# Fitting a helical minibinder to Q9YDZ1

How can a small protein cover a patch of hydrophobic side chains surrounded by charges? Burying nonpolar surface is favorable, but a charged group that loses water needs another partner. This is the problem posed by a site of helices and loops on the target, the protein with UniProt accession Q9YDZ1.

Target sequence: MVQGLPGEFEDYLYRVIASLYRYAERLVVVDYPSSPTRRSIDLIVSLPGSRVVLIKAIYDASLISKKEVEELSAVANSLGVSAVIIAERMGREDLLTGVVYDRYGVNMVNLETFENFVSGREEVYVTRYKDIYTVSISSEKLREKRLEKGLSLGHLAYMLKTSRKSIYEYERGVMSPSVEKAEKLVDILGEEILEPIDILTSPRKPVSKRDFDKPEEALVGEKLLELGFKVSHAKRTVVDLVAGRSGEEGVGSRIMIVVKRSREGRERMMSRIMKGVKMGSILSSSLYAVVNREEKSLIKDIDYTKTIVKDVREFINDVSRGRVEENEE

Starting binder: SPEELREAIERIYEAIRIVLEAFELEMQGRLEEAMEKYREAVRILEEVLKELEKVLPRIDSEEERKAVERVIEFLREAIEIYLEFVEELEKQLGE

Modelled complex:
Amino acid sequence: MVQGLPGEFEDYLYRVIASLYRYAERLVVVDYPSSPTRRSIDLIVSLPGSRVVLIKAIYDASLISKKEVEELSAVANSLGVSAVIIAERMGREDLLTGVVYDRYGVNMVNLETFENFVSGREEVYVTRYKDIYTVSISSEKLREKRLEKGLSLGHLAYMLKTSRKSIYEYERGVMSPSVEKAEKLVDILGEEILEPIDILTSPRKPVSKRDFDKPEEALVGEKLLELGFKVSHAKRTVVDLVAGRSGEEGVGSRIMIVVKRSREGRERMMSRIMKGVKMGSILSSSLYAVVNREEKSLIKDIDYTKTIVKDVREFINDVSRGRVEENEE
Amino acid sequence: SPEELREAIERIYEAIRIVLEAFELEMQGRLEEAMEKYREAVRILEEVLKELEKVLPRIDSEEERKAVERVIEFLREAIEIYLEFVEELEKQLGE
Repeated sequence: MVQGLPGEFEDYLYRVIASLYRYAERLVVVDYPSSPTRRSIDLIVSLPGSRVVLIKAIYDASLISKKEVEELSAVANSLGVSAVIIAERMGREDLLTGVVYDRYGVNMVNLETFENFVSGREEVYVTRYKDIYTVSISSEKLREKRLEKGLSLGHLAYMLKTSRKSIYEYERGVMSPSVEKAEKLVDILGEEILEPIDILTSPRKPVSKRDFDKPEEALVGEKLLELGFKVSHAKRTVVDLVAGRSGEEGVGSRIMIVVKRSREGRERMMSRIMKGVKMGSILSSSLYAVVNREEKSLIKDIDYTKTIVKDVREFINDVSRGRVEENEE
Repeated sequence: SPEELREAIERIYEAIRIVLEAFELEMQGRLEEAMEKYREAVRILEEVLKELEKVLPRIDSEEERKAVERVIEFLREAIEIYLEFVEELEKQLGE
């Protein structure tokens, strides 16, 4: 075994993998691009209950740029899956266990928090936004328990040293209490008012704008948008385009596409295809390779049962006729 | 300028939609109409390319210049590719 010493980034990624494989039904490592600070996705995990999560794993989250996180978010949104950042700190500040942070619209937690959540050992109730820590409260349970205790809004506000308006806003879900106020609320009304945070919600940011790094990508993306797919261009992962569309019974369609790049050699193209097949398997998605007609011969030793090879014209013809997802077997 | 780049991108989207129309015509066997649509798209892209090439030397901002250069590179490649579609149809019609 040759010791190319794993860098600081690879050591943390291995810690995350070691923690999660006990709980994941499936786990795929995404190791493209090779630089950890240039990748938008490090892991894909399938958790019990058919929950698929795209994971960015980095020890210090200040080292990831907005571009990587926006791509993670856009890809997850287009595919109808969850995204999370797992990190131990943000610059000079350590991430606290049991707290959900925000990084450019994506939930961020430390590894212990994520592990406790997925294992069912502990729920998460606390969010940090900017410099404020707030606690997730069930508006319904808050009102219910207040009325059971015979307390008016004013009486409860007096006990918390806050305004009637604040209590009203908590009960409407417009505002969340600080940790201090939440502790008092729990002392008075019981812990049943706490509402666990689902850290695996879909990213909140809208789908990215049209993108056309290559003419073939632009055509493919525009056609898929026309057909009702959510489409994202990806520059910092294995595939160039992802697309997703909800099915009528909640079963979605997912398409992943590698487009041959100008000056990309056969070896690099084949490497992306093979890694994309692994990514597709956990996402229940076929991988398409879009190449020009003359270049099809360059990828002759591919496993065609796992990858569908088309030129751009053939691809557009097939999706126009509804054949893209037909041949799973 | 940012406005000029935004207008260029809008015209590029127009050309892309015209190429998709050409694909549809081609699938219907309307090859001469498809070829004219491909040529129309190429004409739009060539106009945008010329406009951006004229603007490029006057851009002071390095960030804006790099953005315009990336669009110019896209345009050159798109024109080449879409002309290849025209060539394929010419061969089919010239039999």

All structures here are modeled, so read every effect on binding as a prediction, not a measurement. The binder has 95 residues, and every residue numbered above 200 belongs to the target.

## Helix 1 and the surface it covers

What does V19I/M27E do? In the binder's first helix, Val19 rests on the target's Leu219, and Met27 lies against Asn317 and Ser320. The pair comes out ahead of the starting design in the prediction and is carried forward. Ile19 keeps the Leu219 contact, while Glu27 forms a hydrogen bond to Asn317 and a salt bridge with Arg321. A carboxylate plausibly suits this polar edge better than methionine does, though neither substitution is tested alone.

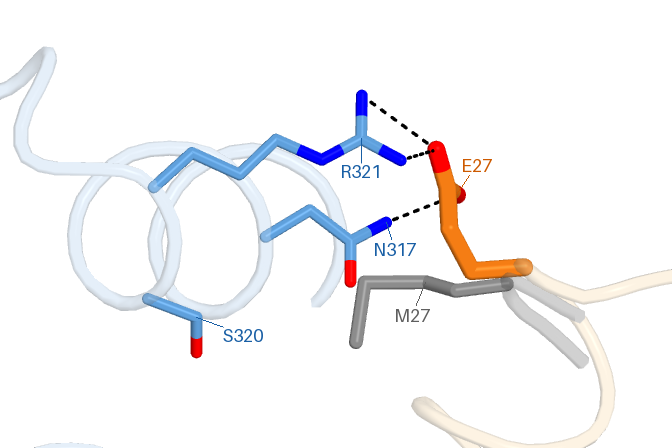
M27E beside Asn317, Ser320 and Arg321, with the old side chain in gray, the new one in orange and target residues in blue. Throughout, dashed lines are the polar contacts of just the one model drawn; a bond that most other predictions lack is treated as absent in the text.

How does Y13E/I19M/A78M fare? Tyr13 lies against Arg210 and Phe212 and hydrogen-bonds to the Asp211 backbone, Ile19 touches Leu219, and Ala78 in helix 3 touches Pro215. The prediction puts this variant far behind the best design so far. Both methionines keep the existing partners, and Glu13 makes a salt bridge with Arg210 but loses Phe212 and Asp211. An ion pair may be poor compensation for aromatic packing, although the longer methionines could also contribute.

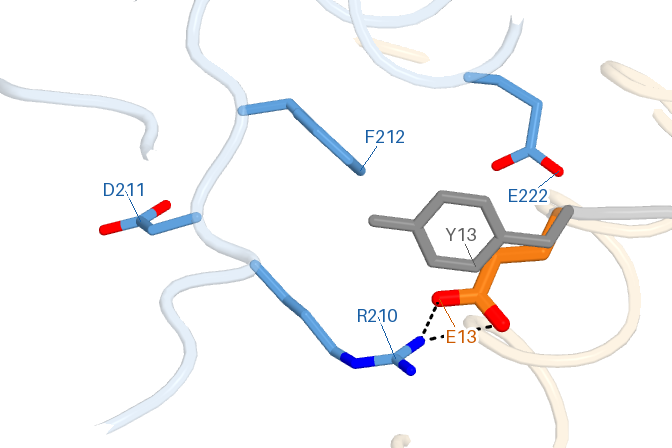
Y13E with the target's Arg210, Asp211, Phe212 and Glu222.

What happens with R17M/I19V? Arg17 forms a salt bridge with Glu222 while sitting near the like-charged Arg210, and Ile19 meets Leu219. This design comes out far behind in the prediction. Val19 still reaches Leu219, but Met17 only grazes Glu222, and the hydrogen bonds from Tyr13 and Tyr82 to the target backbone disappear. The lost salt bridge is a likely cause, though the trial does not isolate it.

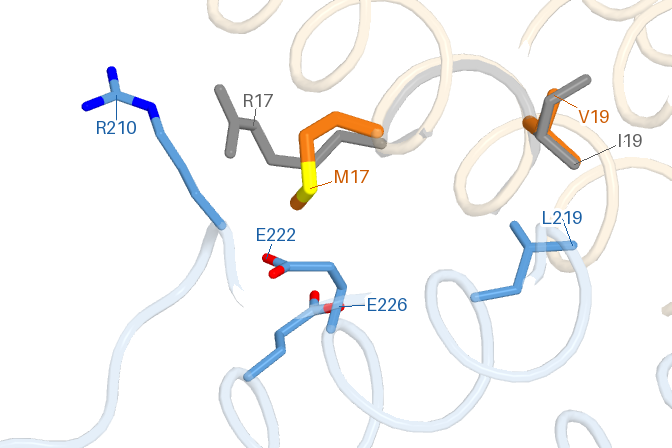
R17M/I19V near the target's Arg210, Leu219, Glu222 and Glu226.

What follows from changing two aromatic residues with Y13W/F74M? Tyr13 contacts the loop from Arg210 to Phe212, while Phe74 in helix 3 sits among Phe212, Lys214, Pro215 and Ala218. In the prediction, the variant falls far behind. Trp13 extends to Ala218 and Glu222 but lacks the hydrogen bond to Asp211, and Met74 retains only Phe212 and Pro215. A flexible chain may fill the space at 74 less well than a ring, or tryptophan may be too bulky at 13.

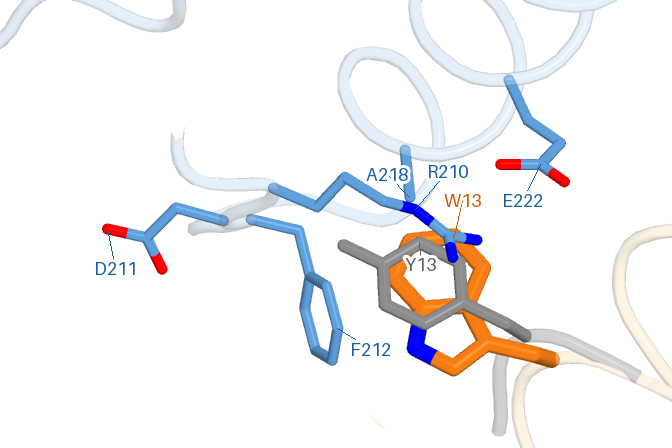
Y13W among the target's Arg210, Asp211, Phe212, Ala218 and Glu222.

## The center, around Pro215 and Leu219

Where does R70E/I81L land? Both positions lie in helix 3, where Arg70 has no lasting target contact and Ile81 touches Pro215. The prediction comes out about level, and the substitutions are not kept. Glu70 also finds no partner. Leu81 adds contact with Glu216, but neighboring Tyr82 loses its packing and hydrogen bond with Pro215, so gains and losses may cancel.

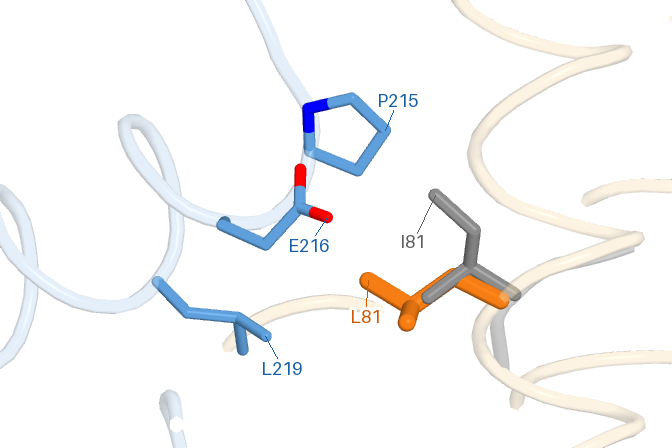
I81L next to the target's Pro215, Glu216 and Leu219.

What is the effect of I19V/Y38W/F74Y/I81L? Ile19 contacts Leu219, Tyr38 in helix 2 just brushes Arg313, Phe74 spans Phe212, Lys214, Pro215 and Ala218, and Ile81 meets Pro215. The combination comes out slightly ahead in the prediction and becomes the best design so far. Val19 and Tyr74 keep their predecessors' partners, Leu81 adds Glu216, and Trp38 makes no persistent contact. Elsewhere, Glu88 gains a salt bridge with Arg313. The small gain may reflect a subtly different fit and cannot be assigned to one substitution.

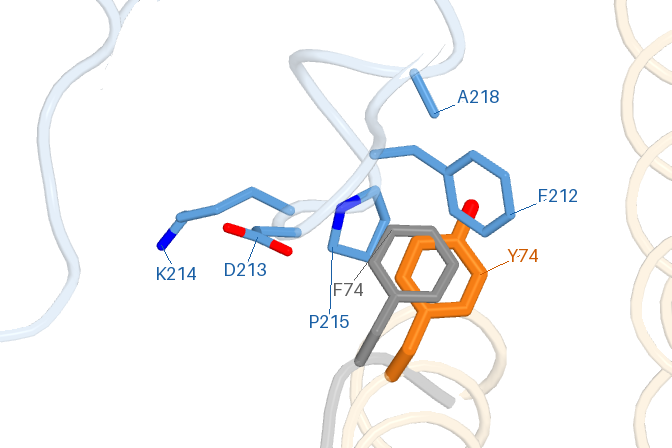
F74Y with the target's Phe212, Asp213, Lys214, Pro215 and Ala218.

What does I16R do on its own? Ile16, midway along helix 1, presses against Leu219 and Glu222. The variant comes out far behind in the prediction. Arg16 touches Ala218 and Glu222 without forming a salt bridge and gives up Leu219, while Tyr13 loses Phe212 and Glu222. A long, charged side chain here probably disrupts hydrophobic packing, and an acidic neighbor is no guarantee of an ion pair.

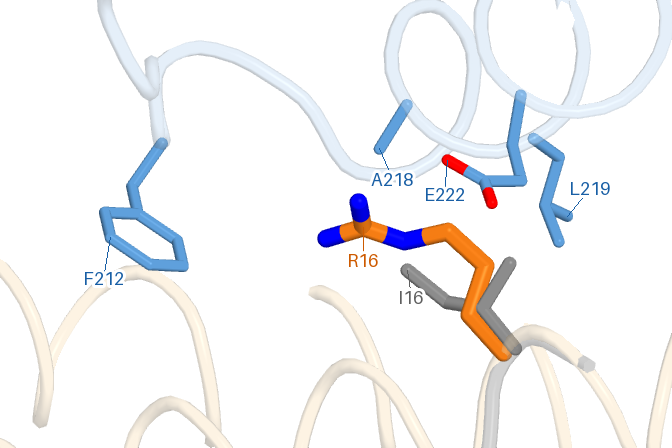
I16R beside the target's Phe212, Ala218, Leu219 and Glu222.

## The loop around Phe212 and the binder's periphery

How does E10R/Y74F compare? Glu10 in helix 1 has no regular target partner, and Tyr74 contacts Phe212, Lys214, Pro215 and Ala218. The design is roughly even with the best design so far in the prediction and is set aside. Arg10 stays unengaged, and Phe74 keeps the same neighbors, suggesting that the tyrosine hydroxyl adds little.

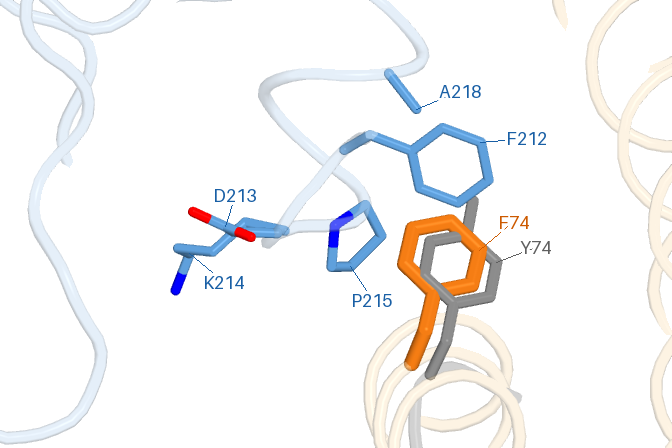
Y74F against the target's Phe212, Asp213, Lys214, Pro215 and Ala218.

What about E21R/A67Y/Y74F? Neither Glu21 in helix 1 nor Ala67 in helix 3 engages the target, while Tyr74 lies against Phe212 and Pro215. The prediction shows essentially no change, so nothing is carried forward. Arg21 finds no partner, Tyr67 only skims Arg210 and Phe212, and Phe74 preserves the ring's contacts. Such light additions probably contribute little.

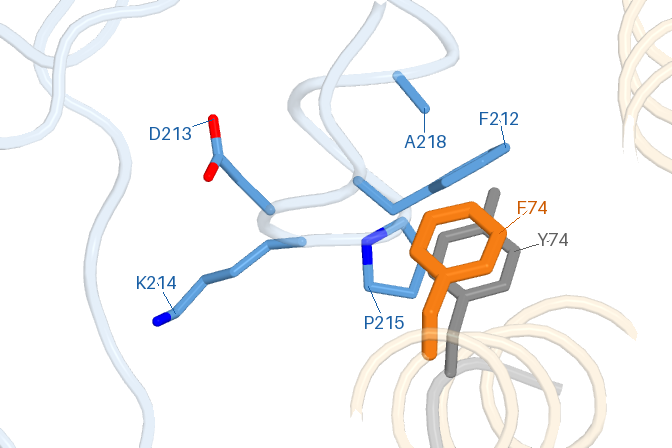
Y74F, from E21R/A67Y/Y74F, with target residues Phe212 to Pro215 and Ala218.

How does K66E/A67Y/Y74F turn out? Lys66 and Ala67 have no lasting target contacts, and Tyr74 occupies its usual place on the loop. This variant comes out about level in the prediction and is not adopted. Glu66 remains free, and Phe74 packs as tyrosine did. Tyr67 now lies against Arg210 and hydrogen-bonds to its backbone, but Tyr13 loses its own Arg210 contact, possibly offsetting the gain.

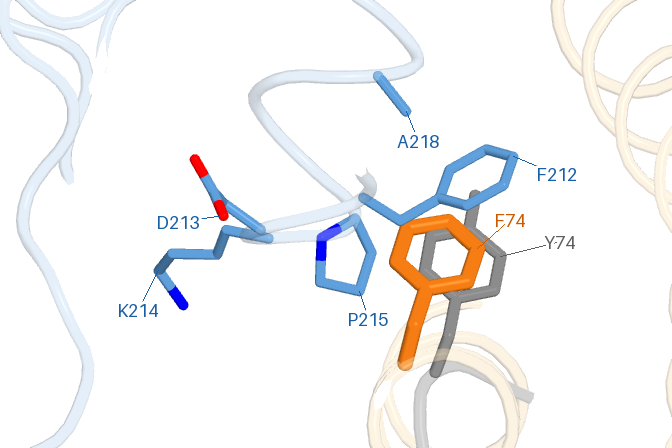
Y74F, from K66E/A67Y/Y74F, near the target's Phe212, Lys214, Pro215 and Ala218.

What comes of R70E/Y74F? Arg70, without a target partner, sits one helical turn from Tyr74 and its loop contacts. The prediction places the pair neither clearly ahead nor behind, and the best design so far stands. Glu70 makes no stable contact, while Phe74 retains the ring's partners and adds Asp213. Again, the ring seems to matter more than its hydroxyl.

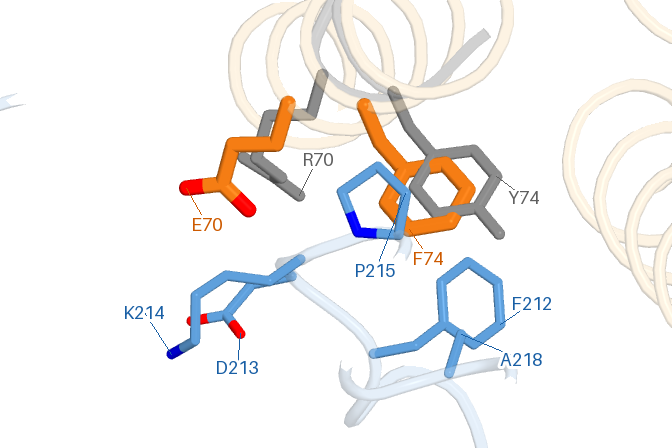
R70E/Y74F with the target's Phe212, Asp213, Lys214, Pro215 and Ala218.

## The rim and the adjoining helices

What does E21R/L25R/K66E/A67Y change? None of the old residues, Glu21 and Leu25 in helix 1 or Lys66 and Ala67 in helix 3, consistently touches the target. The set comes out slightly ahead in the prediction and is kept. Arg21 forms a salt bridge with Glu226, despite the nearby positive Lys223. Tyr67 rests on Lys209 and hydrogen-bonds to the Arg210 backbone, Tyr13 gains a hydrogen bond to Arg210, and Arg25 and Glu66 remain free. The added rim contacts may explain the gain, but E21R, K66E and A67Y all appeared in level trials alongside Y74F, so none earns individual credit.

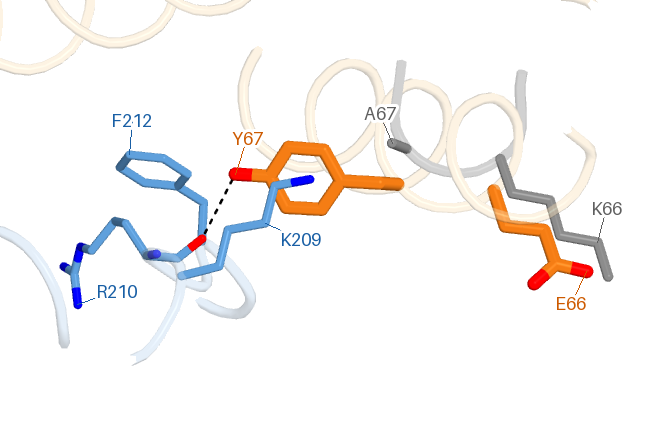
K66E/A67Y beside the target's Lys209, Arg210 and Phe212.

How does E27Q/E77Y perform? Glu27 pairs with Arg321, and Glu77 in helix 3 touches Pro215. The prediction is close to a tie, and neither substitution is retained. Gln27 trades the salt bridge for a hydrogen bond to Asn317. Tyr77 spreads over Lys214, Pro215 and Glu216, hydrogen-bonding to the last, while Tyr67 loses its Lys209 contact and its bond to Arg210. These exchanges appear to balance.

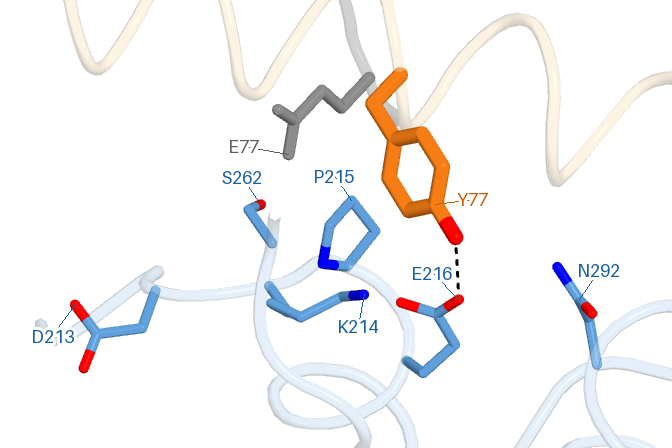
E77Y among the target's Asp213, Lys214, Pro215, Glu216, Ser262 and Asn292.

What results from L20I/W38Y/Y74F? Leu20 in helix 1 contacts Glu222, Lys223 and Ile316, Trp38 grazes Arg313, and Tyr74 covers Phe212, Lys214, Pro215 and Ala218. The variant comes out behind in the prediction and is dropped. Ile20 no longer reaches Ile316, Tyr38 remains marginal, and Phe212 loses contact with Ile9, Ile12 and residue 74. Since Y74F was tolerated in other combinations, isoleucine's different branching at 20 is a reasonable suspect, though unproven.

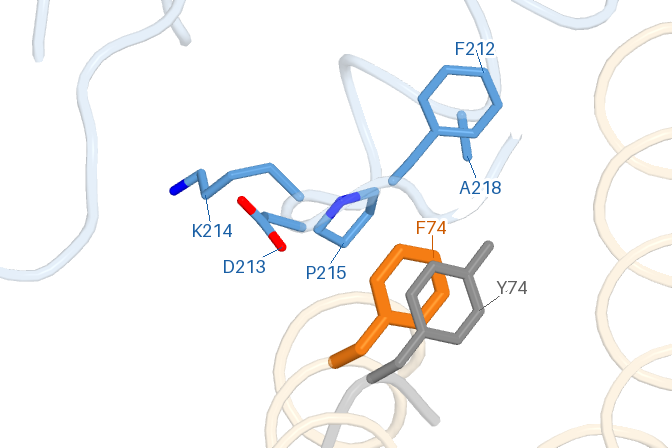
Y74F, from L20I/W38Y/Y74F, with target residues Phe212 to Pro215 and Ala218.

## The whole interface

The overall best design carries E21R/L25R/M27E/Y38W/K66E/A67Y/F74Y/I81L, with position 19 back at valine. It comes out far ahead of the starting design in the prediction.

Final binder: SPEELREAIERIYEAIRIVLRAFEREEQGRLEEAMEKWREAVRILEEVLKELEKVLPRIDSEEEREYVERVIEYLREAIELYLEFVEELEKQLGE

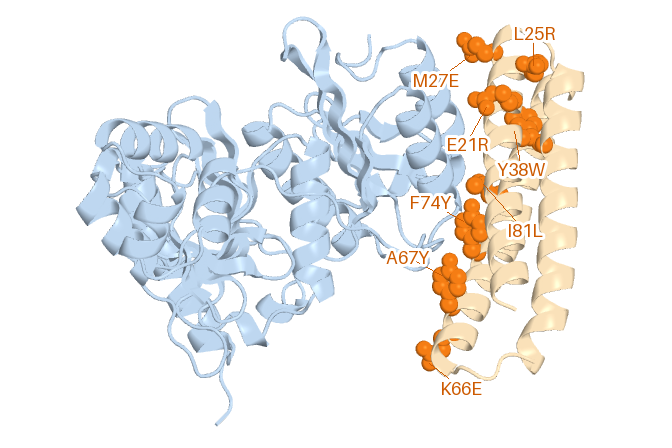
The final complex, with the target in pale blue, the binder in pale orange and side chains that differ from the start as orange spheres.

The predictions favor a binder with a hydrophobic center. Ile16, valine or isoleucine at 19, Tyr82 and Phe85 surround the target's Leu219, Leu20 reaches Ile316, and Ala78 with leucine or isoleucine at 81 covers Pro215. Against Phe212, they favor tyrosine at 13 and an aromatic ring at 74, supported by Ile9 and Ile12.

At the rim, the favored designs offer complementary polar groups: Glu27 for Arg321, Glu26 and Glu88 for Arg313, Arg21 for Glu226, and Tyr67 for the Arg210 backbone. Reversing charges at positions that do not engage the target, such as 10 and 70, brings no evident predicted benefit. The clearest thing to avoid is arginine at 16. With less certainty, because they came in combinations, the predictions also disfavor glutamate or tryptophan at 13, methionine at 17 or 74, and isoleucine at 20.